Designing a minibinder for a bacterial EthD domain-containing protein

Target sequence: MYVTHQVMVTRSFPVDVAEHPAGTTTPCSYLVHYPGPAEDMNAWNLHYLEHHPAIMRTFPDVRQIEIYTRIDWVDRLPSQRVEHMQRNKLVFDSPQSLAHALGSDVIKRMRADFVKFPPFAGGNKHFPMLTRAVRPPRDPRAR

Starting binder, 65 residues: LNLKLYIAFQTPQLMLEIYIEIALGDKDNDKDKKEKLRPRRLVEIQEPFPGVKDLIDDDDDDKFI

Predicted structure:
Amino acid sequence: MYVTHQVMVTRSFPVDVAEHPAGTTTPCSYLVHYPGPAEDMNAWNLHYLEHHPAIMRTFPDVRQIEIYTRIDWVDRLPSQRVEHMQRNKLVFDSPQSLAHALGSDVIKRMRADFVKFPPFAGGNKHFPMLTRAVRPPRDPRAR
Amino acid sequence: LNLKLYIAFQTPQLMLEIYIEIALGDKDNDKDKKEKLRPRRLVEIQEPFPGVKDLIDDDDDDKFI
């Protein structure tokens, strides 16, 4: 089986919607990869971080916005390293909630910002996913 | 100030994501009243789901995210 990996820094951004804790029985994530390169990767990321999340926060029912940027790292893992310029994740309560957001008028404002991105190659890839959290059980007697 | 690392492992079938939060310094130091910083490690599995193309148009040029 072929496995790739990457280590990045997580940047969290606020969302507008917080009226009720959603019933998050099966969270749905929209993952996005930008392989790059950009002509000026710092300028590209600066534009993205300053402008795109301010629009993303207005997606209907978006629950979480995270953007991942590169860090220099070393490891001894046997899997193959990849070095995408940027990745991001939007979280919704369900596939239907994601589809509703992607069909909303917010996409028009996203497009308007996208055309202002500094020059870059590699395009982007979008991955709608079901998300499962895997956590160790907590010991109720531990402090 | 906390540094939050993100580690993605990807196969053709799924992505495993690991989040590690590392405290780099204490922005508030009232050592008495905070709860201790606990190392936070969250693991998530991301899997494609059936019927996605019936629900979401798969044209990346139309999403702009």

Two binder strands pair with the target's backbone, one along target T4 to T10 and the other along target L130 to V134. A long binder loop passes target P95 and L102 and ends among hydrophobic side chains. All structures and outcomes here are computed, and nothing has been measured. Each step mutates the parent sequence, the best design so far. Residues belong to the binder unless marked as the target's.

1. Problem: L3 touches target V9, L5 makes little contact, V43 pairs with target V134, and E47 forms a salt bridge with target R132. What consequence do L3S, L5G, V43K and E47S have for binding? Solution: Predicted binding becomes far weaker. No reliable pose emerges, perhaps because both pairing strands are disturbed at once.

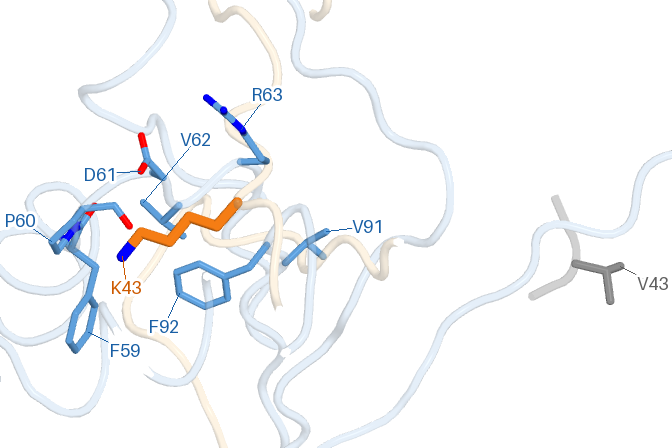
V43K overlaid on the parent's pose near target F59, D61 and R63, with the old side chain gray, the new orange and the target blue. The close-ups each come from a single predicted structure, whose polar contacts are dashed; only those that persist from model to model count as bonds in the text.

2. Problem: Y19 hydrogen-bonds to target Y68 and K89, and Q46 to target T131. Should you expect Y19N and Q46N to boost binding? Solution: No, expect a decline. N46 keeps its predecessor's contacts, but N19 switches to target R87 and the pose shifts, making the lost tyrosine the likelier cause.

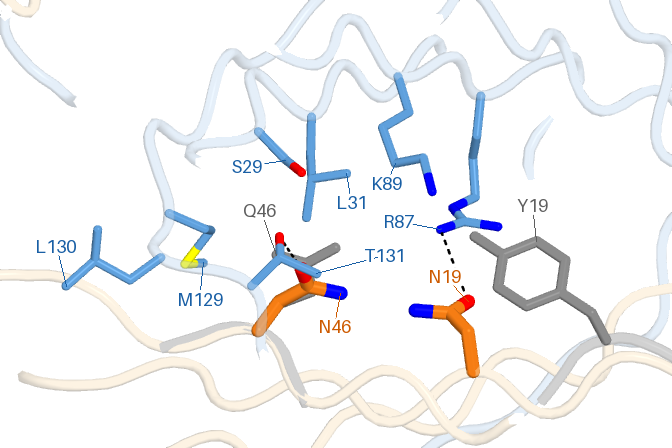
Q46N and Y19N with target R87, K89 and T131.

3. Problem: L5 only grazes the surface, while V43 touches target V134, L55 target P95, and K63 target Y30 and H126. Do L5M, V43A, L55M and K63R help or harm? Solution: They greatly harm predicted binding. The binder cannot be placed with confidence, so contacts offer no explanation.

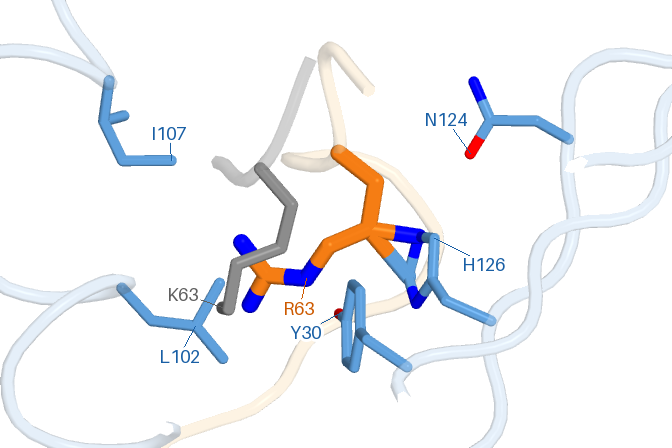
K63R with target Y30, L102 and H126.

4. Problem: I7 touches target V7, A8 pairs with target Q6, E44 salt-bridges target K89, and D60 has no steady partner. Would dropping the I7S, A8W, E44Q and D60L variant mean missing a better binder? Solution: No, modelled binding declines sharply. W8 reaches target L31, H33 and R87, and L60 meets target P128, but losing the salt bridge and I7's packing may outweigh those gains.

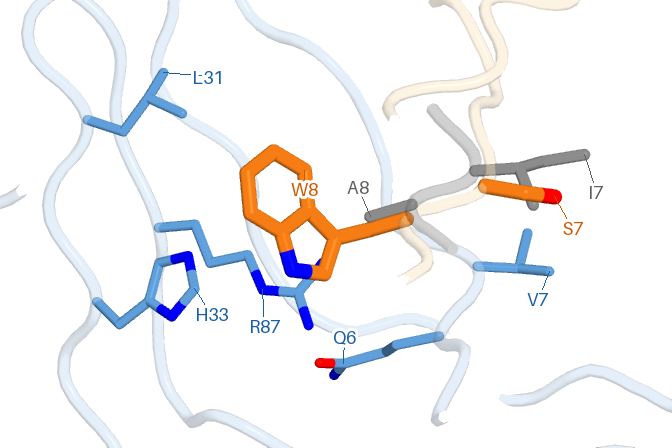
A8W and I7S with target V7, L31, H33 and R87.

5. Problem: I7 touches target V7, Q46 target T131, L55 target P95, and I65 a pocket including target V32 and F59. True or false: the I7T, Q46V, L55F and I65L variant would outperform the parent sequence? Solution: False, it is predicted to underperform badly. Without a dependable pose, the cause stays open.

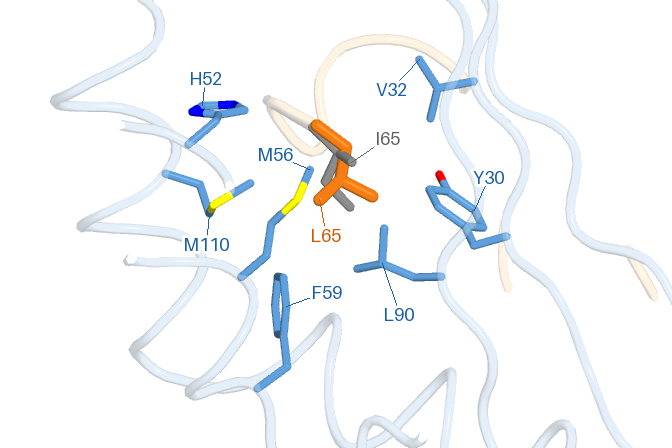
I65L with target Y30, V32, F59 and L90.

6. Problem: A8 offers only backbone pairing with target Q6, while E44 salt-bridges target K89. Is binding preserved, improved or reduced following A8L and E44Y? Solution: Predicted binding improves, and both mutations are carried forward. L8 adds contact with target R87, Y44 lies against target T131 and A133, and M15 moves toward target F127 and M129. Together, the added packing probably repays the lost salt bridge.

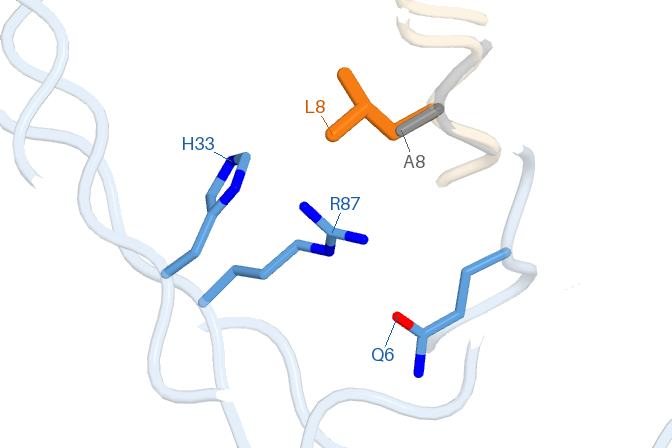
A8L with target Q6, H33 and R87.

7. Problem: L8 rests against target R87, and I65 occupies its hydrophobic pocket. What do L8H and I65A do to binding? Solution: Computed binding becomes much weaker. H8 still touches target R87, but A65 packs against target V32 alone, so an underfilled pocket is the likelier explanation.

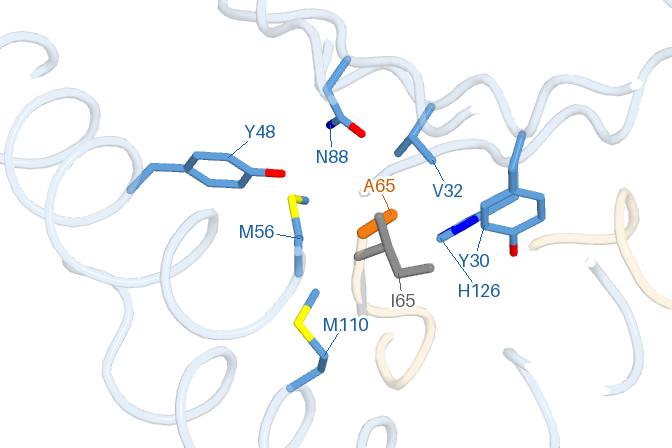
I65A with target Y30, V32, Y48 and M110.

8. Problem: Y6 pairs with target M8, I45 touches target R132 and V134, P48 target M129, and L55 target P95. Should you expect a boost from Y6W, I45L, P48A and L55F? Solution: No, expect a steep decline. W6 pairs with target Q6 instead, suggesting that the strand slips out of register, and the other three positions all lose packing.

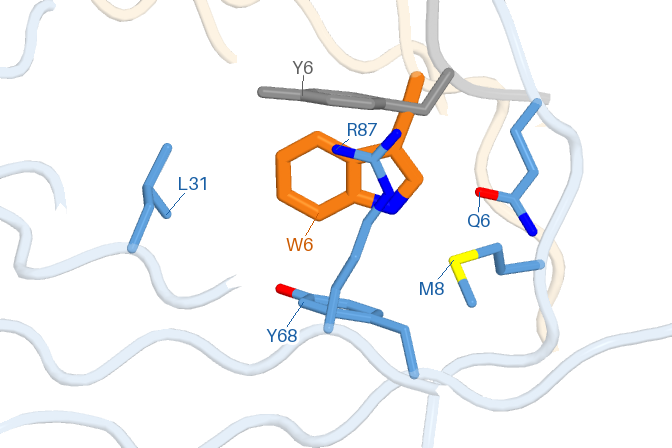
Y6W with target Q6, M8 and Y68, the old binder overlaid on the new pose.

9. Problem: Y6 touches target M8 and Y68, F49 target C28 and P128, K63 target L102 and H126, and I65 its pocket. Do Y6H, F49Y, K63Y and I65V help or harm? Solution: Neither, really: predicted binding is about the same, and the parent sequence stays. H6 and V65 lose some packing, while Y49 gains a backbone bond to target P128 and Y63 reaches target I107. Gains and losses may cancel.

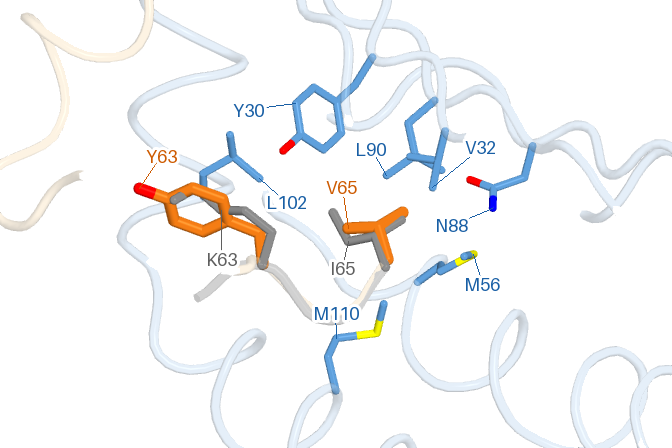
I65V and K63Y with target Y30, V32, L90 and L102.

10. Problem: Q10 pairs with target T4, and E17 salt-bridges target K89. Would discarding the Q10K and E17Y variant cost you a better binder? Solution: No, predicted binding falls heavily. K10 pairs with target Y2, and Y17 turns to target L31, F127 and M129. The pose shifts and the original backbone bonds of K4 and Y6 break, which probably explains the fall.

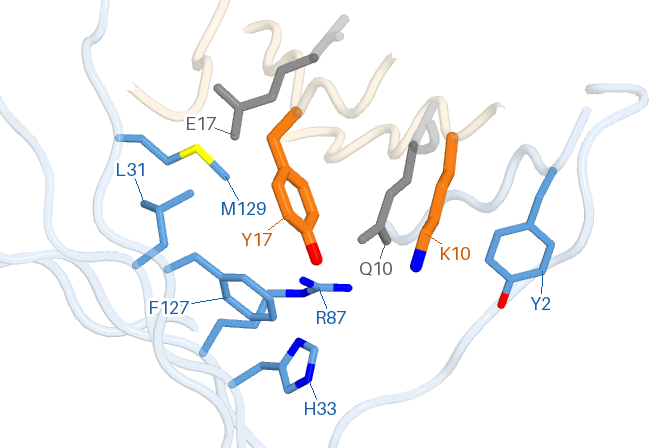
E17Y and Q10K with target Y2, L31, F127 and M129, the old binder overlaid on the new pose.

11. Problem: Q10 and E17 hold target T4 and K89, while P48 and V52 touch target M129 and P128. True or false: Q10N, E17D, P48Y and V52G together would beat the parent sequence? Solution: False, they are predicted to do far worse. N10 and D17 keep those bonds and Y48 adds target F127, but G52 nearly loses contact. Glycine may loosen the loop.

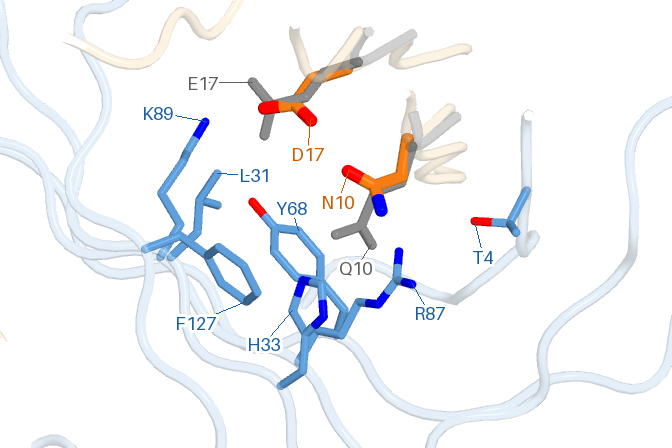
Q10N and E17D with target T4 and K89.

12. Problem: V43 pairs with target V134, Q46 hydrogen-bonds to target S29 and T131, F49 lies against target C28 and P95, and D59 has no steady partner. Is binding preserved, improved or reduced following V43I, Q46N, F49Y and D59N? Solution: Modelled binding improves, and all four enter the parent sequence. Y49 adds hydrogen bonds to the backbone of target T26 and P128, while the other three gain no partners. Those bonds may anchor the loop, though F49Y also appears in step 9's tie and is never tested alone.

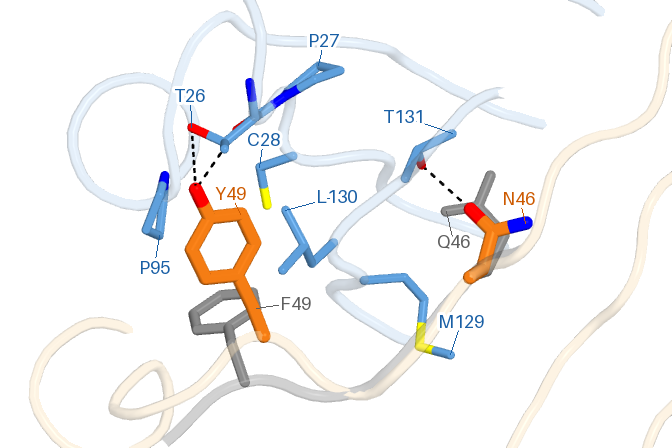
F49Y and Q46N with target T26, C28, P95 and T131.

13. Problem: I56 touches target L98, A99 and L102, and F64 sits among target I107, M110, R111 and F114. What consequence do I56A and F64Y have? Solution: Predicted binding becomes weaker. Y64 keeps the same neighbours, but A56 scarcely reaches the target and Y49 loses its bond to target T26. Alanine is probably too small to hold the loop down.

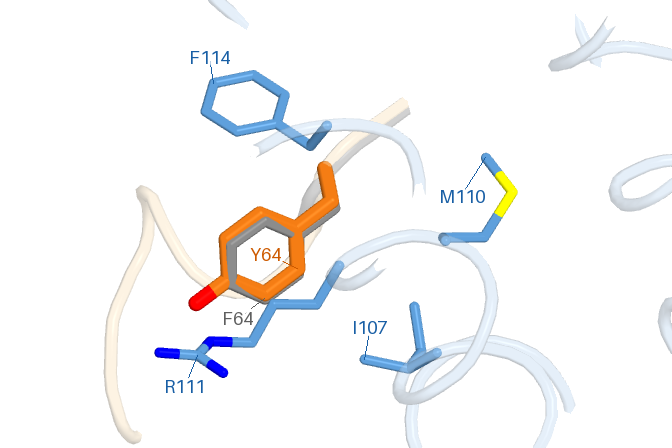
F64Y with target I107, M110, R111 and F114.

14. Problem: I7 touches target V7, E47 target L130, Y49 target C28 and P95, and I56 target L98. Should you expect I7T, E47D, Y49R and I56L to boost binding? Solution: No, expect a large decline. No convincing pose is found. Arginine may suit Y49's largely nonpolar surroundings poorly, but any of the four could contribute.

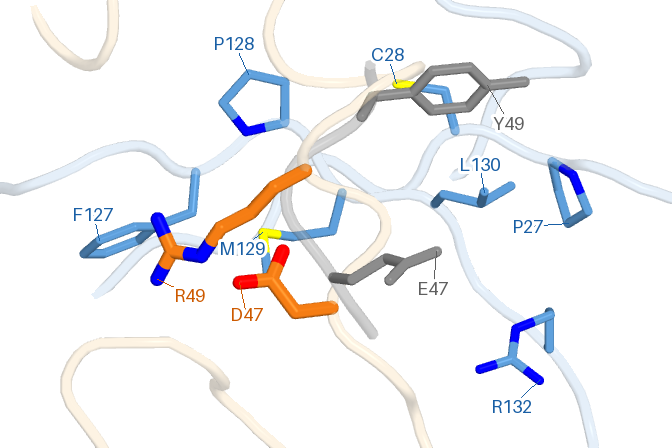
Y49R and E47D overlaid on the parent's pose near target C28, L130 and R132.

15. Problem: F9 touches target H5 and L77, E47 target L130, L55 target P95, and F64 target M110 and F114. Do F9H, E47K, L55M and F64I help or harm? Solution: They severely harm computed binding. The pose is uncertain, so blaming the two lost phenyl rings is only a guess.

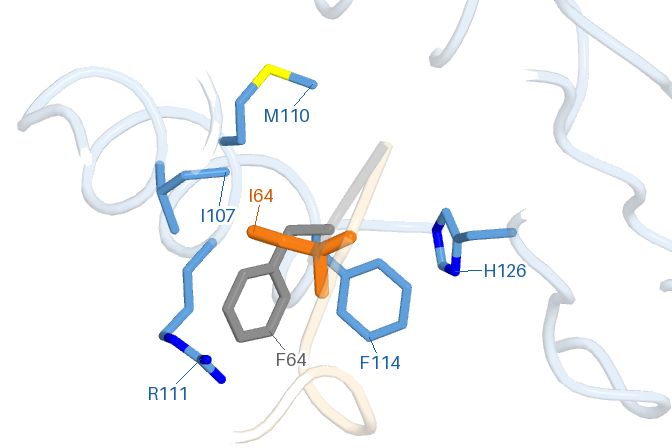
F64I with target I107, M110, R111 and F114.

16. Problem: K4 pairs with and rests against target T10, while I45 pairs with target R132 and touches target V134. Would skipping K4F with I45E mean missing a better binder? Solution: No, predicted binding is far weaker. E45 gains a salt bridge to target R132, but F4 loses packing and Y49 loses target T26 and C28. The new charge pair apparently cannot compensate.

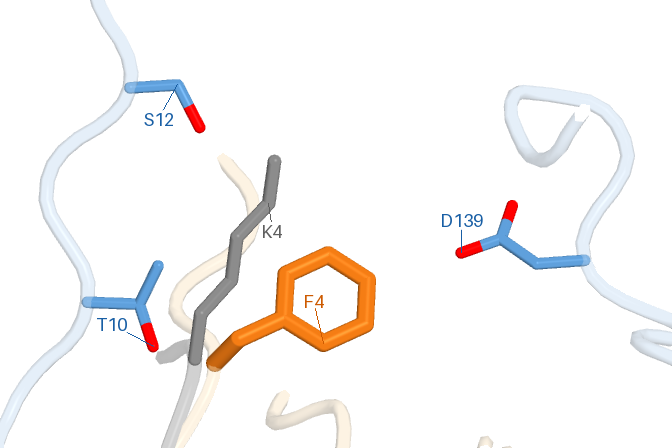
K4F with target T10, S12 and D139.

The best design comes from step 12 and carries A8L, V43I, E44Y, Q46N, F49Y and D59N. It has a confidently modelled interface and is predicted to bind far better than the start.

Final binder: LNLKLYILFQTPQLMLEIYIEIALGDKDNDKDKKEKLRPRRLIYINEPYPGVKDLIDDNDDDKFI

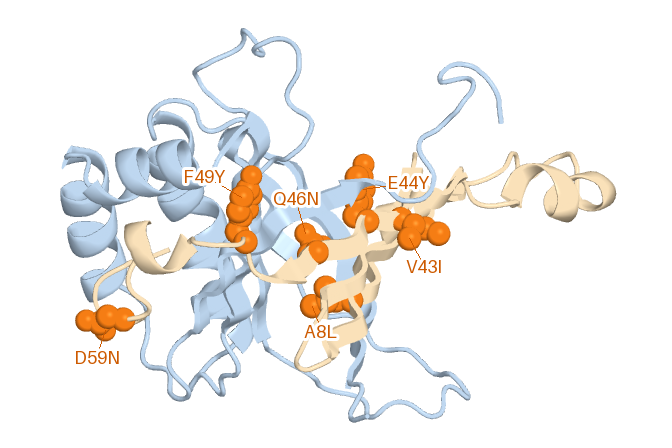
The final complex, with the target pale blue, the binder pale orange and the mutated side chains as orange spheres.

The predictions favor two strands held in register, with binder positions 4 to 10 along target T10 to T4 and positions 43 to 47 along target V134 to L130. Their hydrophobic and aromatic side chains, including Y6, I7, L8, F9, I43, Y44 and I45, supply packing, while E17 and Y19 make polar contacts with target K89. In the loop, they favor an aromatic ring at 49, probably tyrosine, a substantial aliphatic side chain at 56, phenylalanine at 64 and a branched hydrophobic residue at 65.

They disfavor variants that shift the strand pairing or cut loop anchors down to alanine or glycine, and an extra contact or salt bridge does not by itself signal improvement. Because every step combines mutations, each preference at a single position remains an inference.